Interviewer: What surface of the target does this binder cover?

Designer: Mostly a patch of helices on an IPExxxVDY family protein, where a tryptophan and several leucines lie among acidic side chains and neighbouring loops.

Interviewer: The target sequence is: MATVKLSLNTDQITEEFFEDTKLLGIVTTVKDYKFCWNLNNLLELDFRINHEIEIKLKRKRRLYFFSVYEYRDPNSSLCHYLYNNLHDGEFLLPEFKHLDFLWLMKNDTVTDDYLEQVKAWLREIPGVQLITELTNEKIKNKDYLIF

The starting minibinder, 64 residues long, is: SREEARAEAIRLGFAATQAANDPDRLEEAMRLFERALAIARREGFDDLVREIEKAMAFVRRRRQ

This is the structural model for those sequences.
Amino acid sequence: MATVKLSLNTDQITEEFFEDTKLLGIVTTVKDYKFCWNLNNLLELDFRINHEIEIKLKRKRRLYFFSVYEYRDPNSSLCHYLYNNLHDGEFLLPEFKHLDFLWLMKNDTVTDDYLEQVKAWLREIPGVQLITELTNEKIKNKDYLIF
Amino acid sequence: SREEARAEAIRLGFAATQAANDPDRLEEAMRLFERALAIARREGFDDLVREIEKAMAFVRRRRQ
């Protein structure tokens, strides 16, 4: 006898991906690879493109590919992911065209105090103009960030 | 230079913040904040002093 699943629970998949995550949106005058380079150089981080992660989105009869920079804290389970919100003329999150980068913290608990401290230090990076927390209710297309 | 000192204080403060997120590294976090604070006070970076002191208060509460 075949069992028919009535639906894939895409909401559950999305909920599990974003469980215990924090997401920041960043506006900066420094773009592209230079922003990531500045983060690594000033804060002694090791963001690198994870070649095993590539977000593929179909828009307007074209495929768009978004790379993700990854940095794993060497002393914890916390992982940091940096997304460029614009690539090849297309936005990863189209509802936030004013944001240049998205910074996802995942795979370990991030307290509100930790997040506020991270935001304070990010404001000191050359070119950063605005940092805002993106909570679930603010994001229309958060499934585009899933890898 | 003063620019280099500011960058070092920021670097230390962020490293301290990362350590403070781990309850097993709170002593390390405090040592890093104290180094950042010493630089910020010496150079008169009042904005950084405020942020560092606020962050250290959070660490002290977690060490109880």
């Amino acid at each position: 006898m075949a069992t028919v699943k009535l639906s894939l629970n895409t909401d559950q998949i999305t909920e599990e991906f974003f469980e215990d995550t924090k997401l920041l949106g960043i506006v900066t005058t420094v773009k592209d690879y230079k922003f990531c380079w500045n983060l690594n150089n000033l804060l002694e981080l090791d963001f690198r493109i994870n070649h095993e992660i590539e977000i593929k989105l179909k828009r307007k009869r074209r495929l768009y590919f978004f790379s993700v920079y990854e940095y794993r804290d060497p002393n914890s389970s916390l992982c940091h992911y940096l997304y460029n919100n614009l690539h090849d003329g297309e936005f990863l999150l189209p509802e936030f065209k004013h944001l240049d980068f998205l910074w996802l913290m995942k795979n370990d608990t991030v307290t509100d105090d930790y997040l506020e401290q991270v935001k304070a230090w990010l404001r000191e990076i050359p070119g950063v103009q605005l940092i805002t927390e993106l909570t679930n209710e603010k994001i229309k297309n958060k499934d585009y960030l899933i890898f | 230079s003063r620019e280099e000192a500011r960058a070092e204080a920021i670097r230390l403060g962020f490293a301290a913040t990362q350590a403070a997120n781990d309850p097993d590294r709170l002593e390390e976090a405090m040592r890093l904040f104290e180094r950042a604070l010493a630089i910020a006070r010496r150079e008169g970076f009042d904005d950084l002093v405020r942020e560092i002191e606020k962050a250290m208060a959070f660490v002290r509460r977690r060490r109880q």

How do they meet?

Designer: The binder's first helix lays Ile10, Gly13, Phe14 and Thr17 against the target's Trp121, while its third helix touches target Asp113, Gln117, Trp121 and Glu124. All structures and outcomes here are computed predictions, not measurements.

Interviewer: Does changing binder aspartate 47 to phenylalanine improve or worsen binding?

Designer: Neither; the prediction looks neutral, so the start remains the incumbent, our best design so far. Asp47, in the third helix, sits near the like charge of target Glu124. Phenylalanine removes that pairing and rests against the glutamate, with no evident benefit.

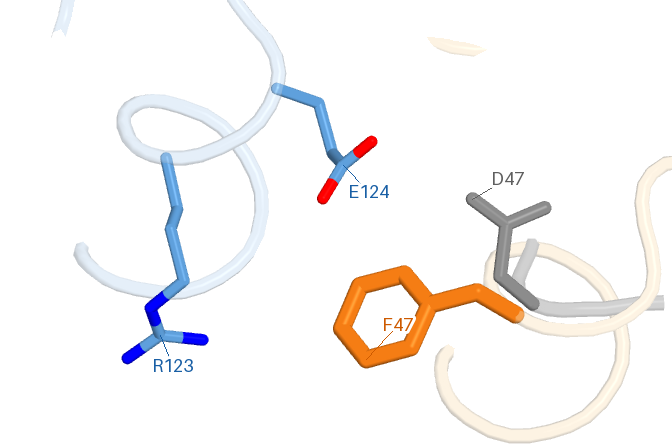
Aspartate 47 to phenylalanine beside target Arg123 and Glu124, with the old side chain gray, the new one orange and target residues blue. These views use one predicted model apiece and draw its polar contacts as dashes; some don't hold up in repeat predictions, and the text doesn't count them.

Interviewer: Is the isoleucine 10 to methionine mutant a weaker or stronger partner?

Designer: Weaker, the model suggests. Ile10 packs against target Trp121 and Glu124, whereas the mutant cannot be placed reliably. A flexible chain may fill that space less well than a branched one. Isoleucine stays.

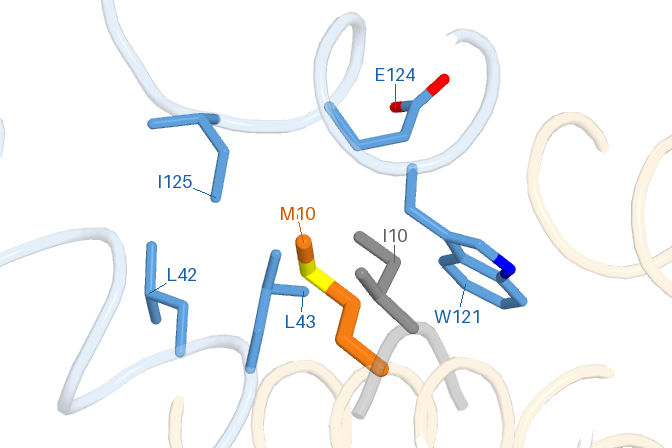
Isoleucine 10 to methionine, with target Leu42, Trp121 and Glu124.

Interviewer: Will the target be bound less tightly after glutamine 18 to tyrosine?

Designer: Yes, less tightly, by prediction, so the incumbent stands. Gln18, on the first helix, only grazes target residues including Tyr71 and Tyr114. The mutant's position is uncertain; perhaps there is too little room for a rigid ring.

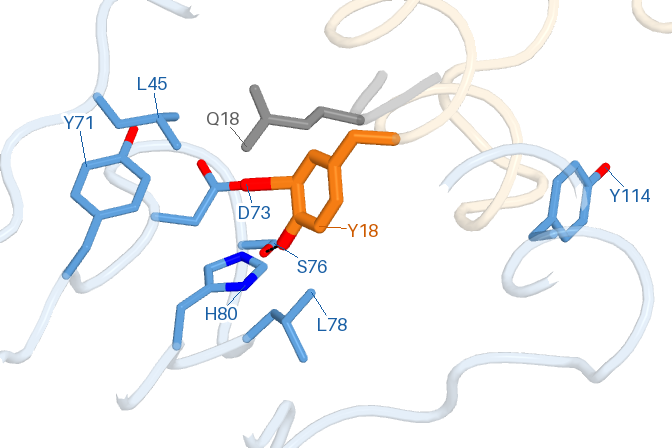
Glutamine 18 to tyrosine, with target Leu45, Tyr71 and Tyr114.

Interviewer: In the model, does alanine 15 to lysine tighten or loosen the complex?

Designer: It tightens the modelled complex, and this mutant becomes the incumbent. Ala15, on the first helix, has no consistent contact with the target. Lysine reaches target Glu44, lying against it and forming a salt bridge, which probably explains the gain.

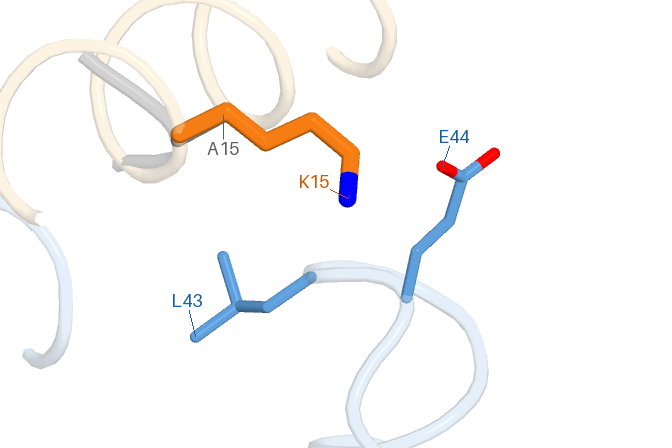
Alanine 15 to lysine, with target Leu43 and Glu44.

Interviewer: How would you classify glycine 13 to leucine: enhancing, neutral or detrimental?

Designer: Severely detrimental to predicted affinity, so glycine stays. The backbone of Gly13 hydrogen-bonds to target Trp121, and with leucine no dependable binding arrangement emerges. Such a close approach probably leaves no space for a bulky side chain.

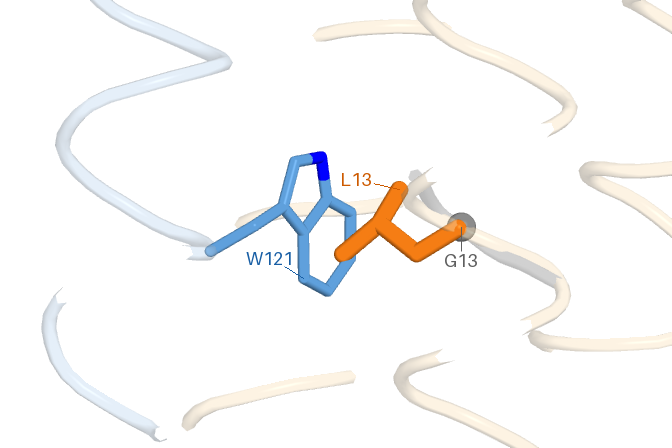
Glycine 13 to leucine, overlaid on the earlier design's pose, with target Trp121.

Interviewer: With Lys15 now in the binder, what does isoleucine 10 to methionine do to affinity?

Designer: It reduces predicted affinity sharply and is not kept. In this incumbent Ile10 leans on target Glu124, and methionine again leaves the binder's placement unresolved. The added salt bridge does not appear to compensate.

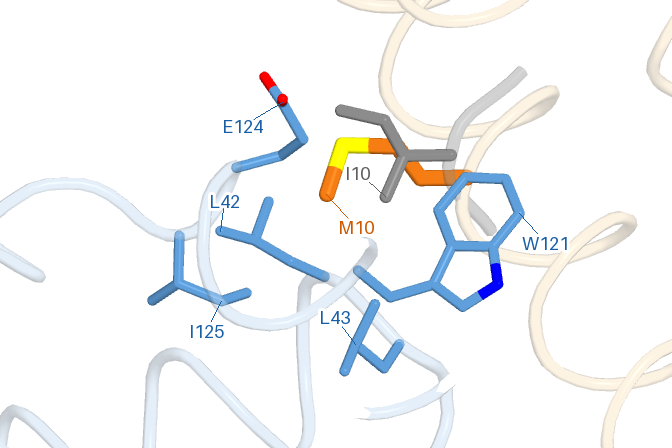
Isoleucine 10 to methionine, with target Leu43, Trp121 and Glu124.

Interviewer: Does phenylalanine 14 to proline improve or worsen binding?

Designer: It greatly worsens predicted binding, so the incumbent holds. Phe14 nestles among target Leu43, Leu45, Val118 and Trp121, while the mutant finds no convincing fit. Proline removes the aromatic ring and lacks the backbone hydrogen a helix needs, so both packing and helix shape may suffer.

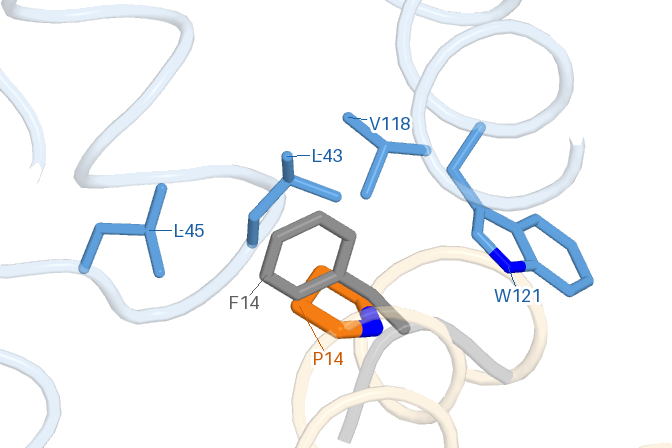
Phenylalanine 14 to proline, overlaid on the earlier design's pose, with target Leu43, Leu45, Val118 and Trp121.

Interviewer: Is the glutamate 51 to lysine mutant a weaker or stronger partner?

Designer: Stronger, by prediction, and it is the new incumbent. Glu51, in the third helix, merely brushes target Ala120. Lysine hydrogen-bonds to that residue's backbone, packs against it and Trp121, and forms a salt bridge with Glu124. A positive charge plausibly suits this acidic neighbourhood. Binder Ile10 also regains contact with target Trp121, although target Gln117 loses its hydrogen bond with binder Thr17 and its packing with Ala55.

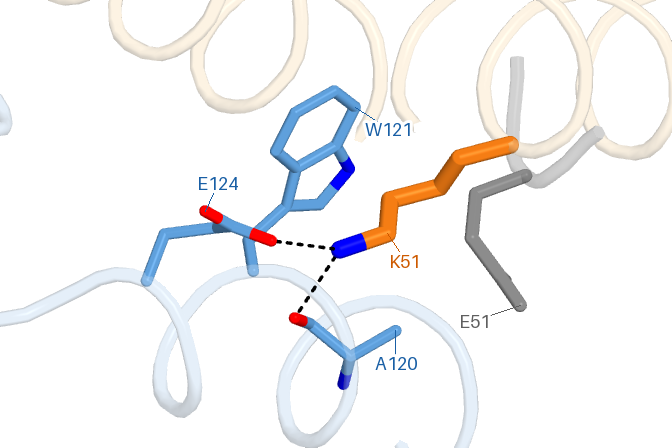
Glutamate 51 to lysine, with target Ala120, Trp121 and Glu124.

Interviewer: Will the target be bound less tightly after isoleucine 10 to phenylalanine?

Designer: Yes, less tightly in the model, so isoleucine remains. Ile10 now touches target Leu42, Trp121 and Glu124; the ring trades Leu42 for Leu43 and Ile125. Binder Arg6 loses its salt bridge to target Glu124, and binder Arg11 its hydrogen bond to the target's Leu42 backbone, suggesting that the bulk disturbs its neighbours.

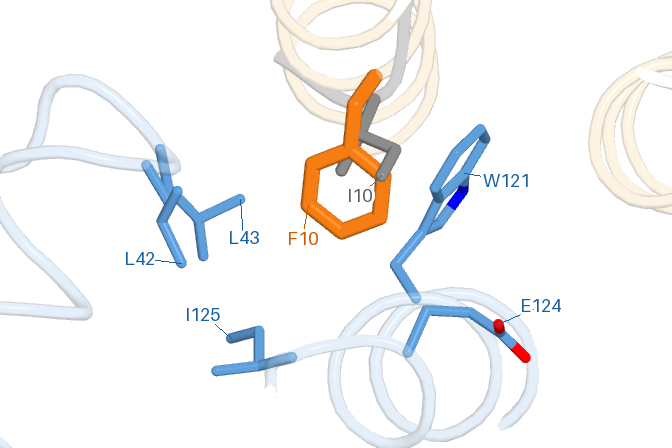
Isoleucine 10 to phenylalanine, with target Leu42, Leu43, Trp121, Glu124 and Ile125.

Interviewer: Does isoleucine 10 to asparagine tighten or loosen the complex?

Designer: It loosens the modelled complex greatly and is dropped. Asparagine still meets target Trp121 and Glu124 but not Leu42, and binder Thr17 stops packing against Trp121. Binder Lys15 gains a hydrogen bond to the target's Glu44 backbone, but that probably cannot repay placing a polar amide in greasy surroundings.

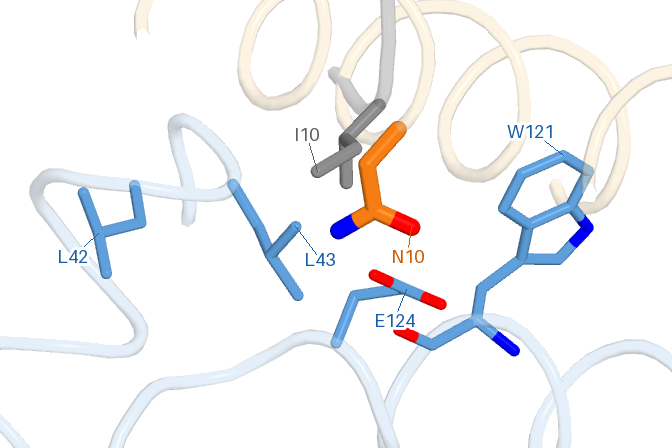
Isoleucine 10 to asparagine, with target Leu42, Trp121 and Glu124.

Interviewer: Is glycine 13 to glutamate enhancing, neutral or detrimental?

Designer: Highly detrimental, the model predicts, and the incumbent is unchanged. Gly13 here just skims target Trp121, and the mutant has no trustworthy placement. Glutamate would presumably push both bulk and charge against the ring.

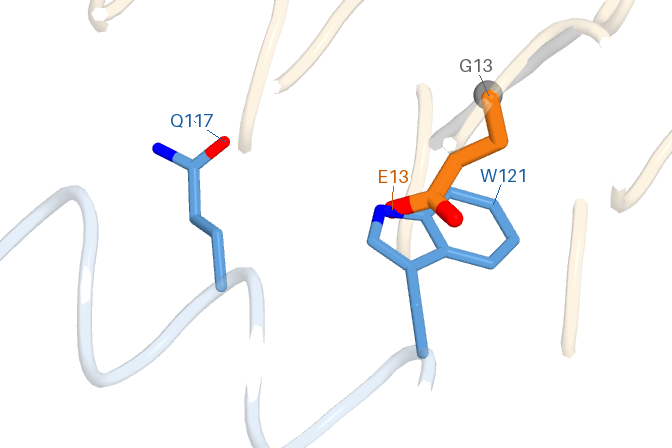
Glycine 13 to glutamate, overlaid on the earlier design's pose, with target Gln117 and Trp121.

Interviewer: What does glycine 13 to tryptophan do to affinity?

Designer: It reduces expected affinity steeply, so glycine is retained. The light contact with target Trp121 gives way to an uncertain complex. Aliphatic, charged and aromatic replacements all fare badly, which points to size as the problem.

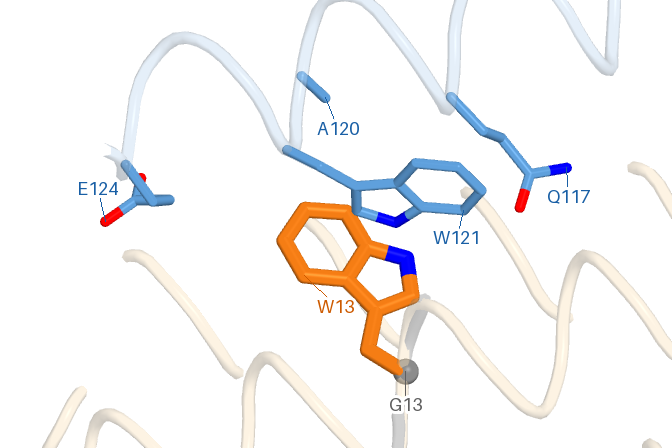
Glycine 13 to tryptophan, with target Gln117, Ala120, Trp121 and Glu124.

Interviewer: Does aspartate 22 to threonine improve or worsen binding?

Designer: It improves predicted binding and joins the incumbent. Asp22, in a binder loop, hardly reaches target Asn75, and threonine only grazes Asn75 and Ser76. These contacts do not explain the gain.

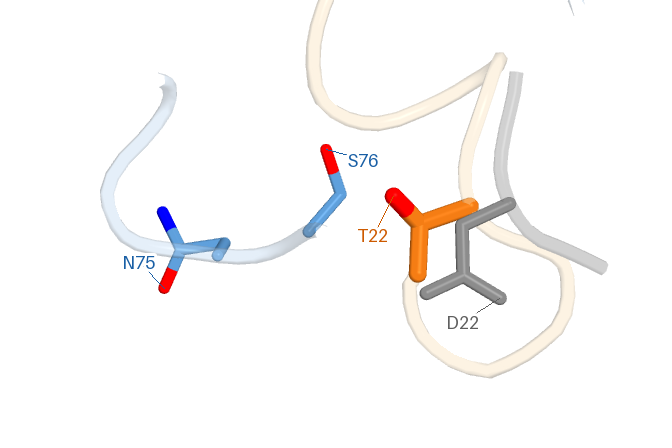
Aspartate 22 to threonine, with target Asn75 and Ser76.

Interviewer: Is the isoleucine 10 to leucine mutant a weaker or stronger partner?

Designer: Weaker, as computed, so it is set aside. Leucine keeps target Trp121 and Glu124 but loses Leu42, while binder Lys51 gains packing against Glu124. Leucine and isoleucine are the same size, so the position of the branch seems to matter.

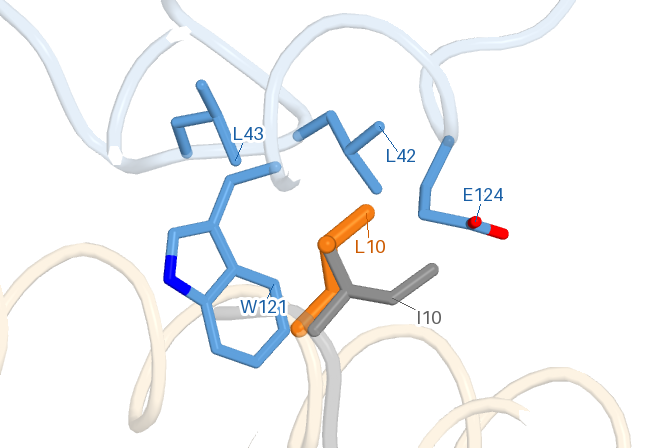
Isoleucine 10 to leucine, with target Leu42, Trp121 and Glu124.

Interviewer: Will the target be bound less tightly after arginine 11 to glycine?

Designer: No, about equally tightly in the prediction, and the incumbent keeps arginine. Arg11 hydrogen-bonds to the target's Leu42 backbone and forms a salt bridge with Glu44, whereas glycine only skims Leu42 and Leu43. Binder Asn21 also loses its hydrogen bond to target Thr109, and binder Lys51 shifts its packing from target Ala120 to Glu124. Arginine's contacts seem dispensable, perhaps because binder Lys15 also pairs with Glu44.

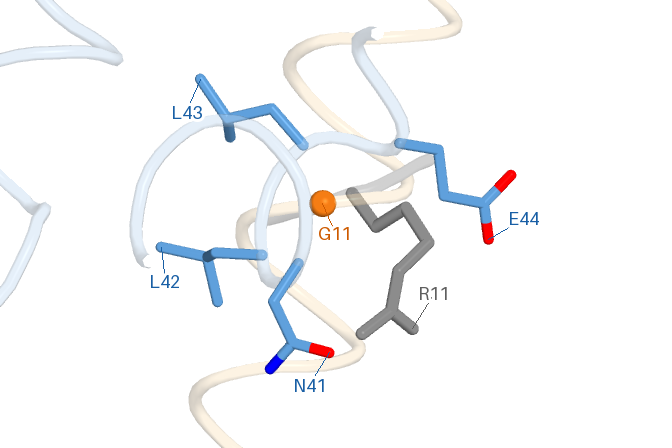
Arginine 11 to glycine, with target Leu42, Leu43 and Glu44.

Interviewer: Together, do phenylalanine 14 to threonine and lysine 15 to tyrosine tighten or loosen the complex?

Designer: They loosen the modelled complex greatly, and neither is kept. Phe14 covers the hydrophobic patch around target Leu43 and Trp121, and Lys15 pairs with target Glu44; the double mutant has no reliable docking position. Lost packing and lost charge could both contribute, and their shares cannot be separated.

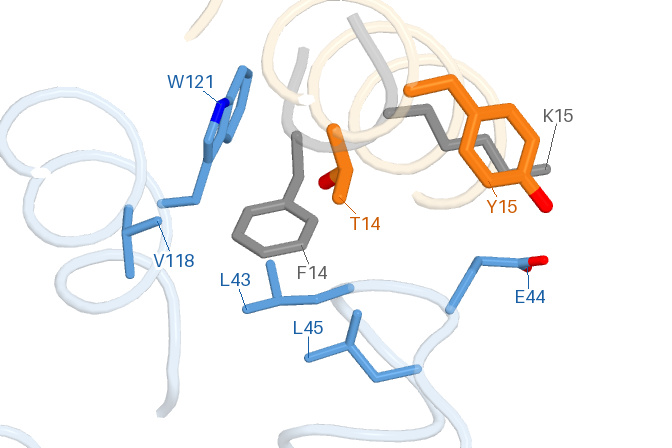
Phenylalanine 14 to threonine and lysine 15 to tyrosine, with target Leu43, Glu44 and Trp121.

Interviewer: How would you classify phenylalanine 14 to methionine combined with alanine 55 to glycine?

Designer: Enhancing for predicted affinity, so both enter the incumbent. Methionine keeps target Leu43 and Trp121 but gives up Leu45 and Val118. In the third helix, Ala55 rests against target Gln117, which glycine scarcely touches. Gln117 gains hydrogen bonds with binder Thr17 and the Lys51 backbone, and binder Phe58 reaches target Tyr114. Meanwhile binder Arg11 loses its hydrogen bond and salt bridge, and Thr17 its packing against Trp121. The helices may settle closer around Gln117, but neither mutation can be credited alone.

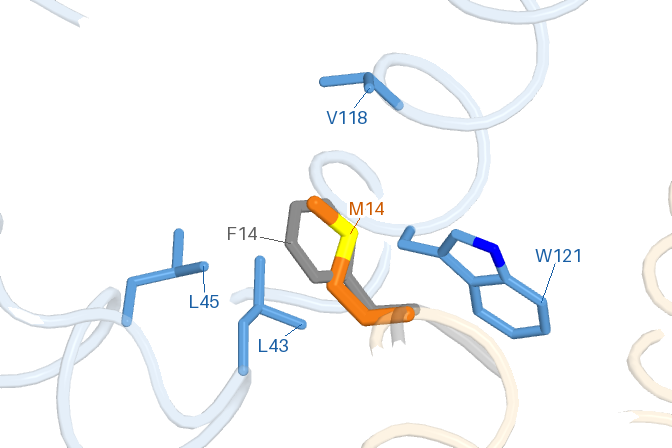
Phenylalanine 14 to methionine, with target Leu43, Leu45, Val118 and Trp121.

Interviewer: Which design comes out best overall?

Designer: That one, with the sequence: SREEARAEAIRLGMKATQAANTPDRLEEAMRLFERALAIARREGFDDLVRKIEKGMAFVRRRRQ

It carries alanine 15 to lysine, glutamate 51 to lysine, aspartate 22 to threonine, phenylalanine 14 to methionine and alanine 55 to glycine. Its predicted binding is far better than the start's, and its interface is modelled with confidence.

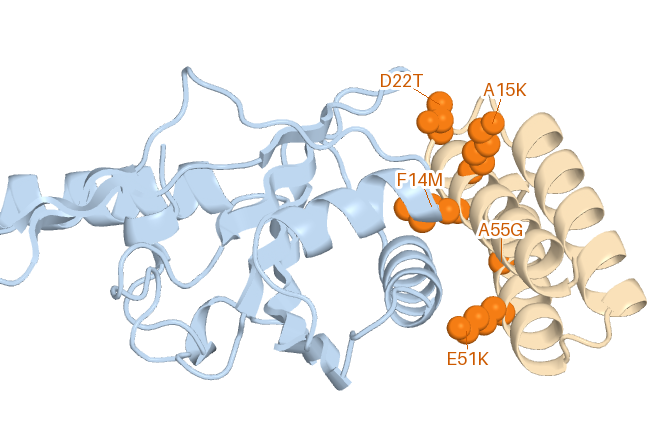
The whole final complex, with the target pale blue, the binder pale orange and side chains that differ from the start as orange spheres.

Interviewer: So what does this target want from a binder?

Designer: The predictions favor a close fit around target Trp121. On the binder, that means isoleucine at 10, glycine at 13 and a sizeable hydrophobic side chain at 14, either phenylalanine or, together with glycine at 55, methionine. Binder Thr17, Ile52 and Phe58 add contacts, though no mutant tests them.

Around that core, the predictions favor lysines at binder positions 15 and 51, facing target Glu44 and Glu124, and threonine at 22 for reasons that remain unclear. Not every charge counts, since the mutations at 11 and 47 look neutral. The models disfavor bulk at 13, tyrosine at 18, proline at 14, threonine at 14 paired with tyrosine at 15, and every replacement tried at 10, even one as similar as leucine.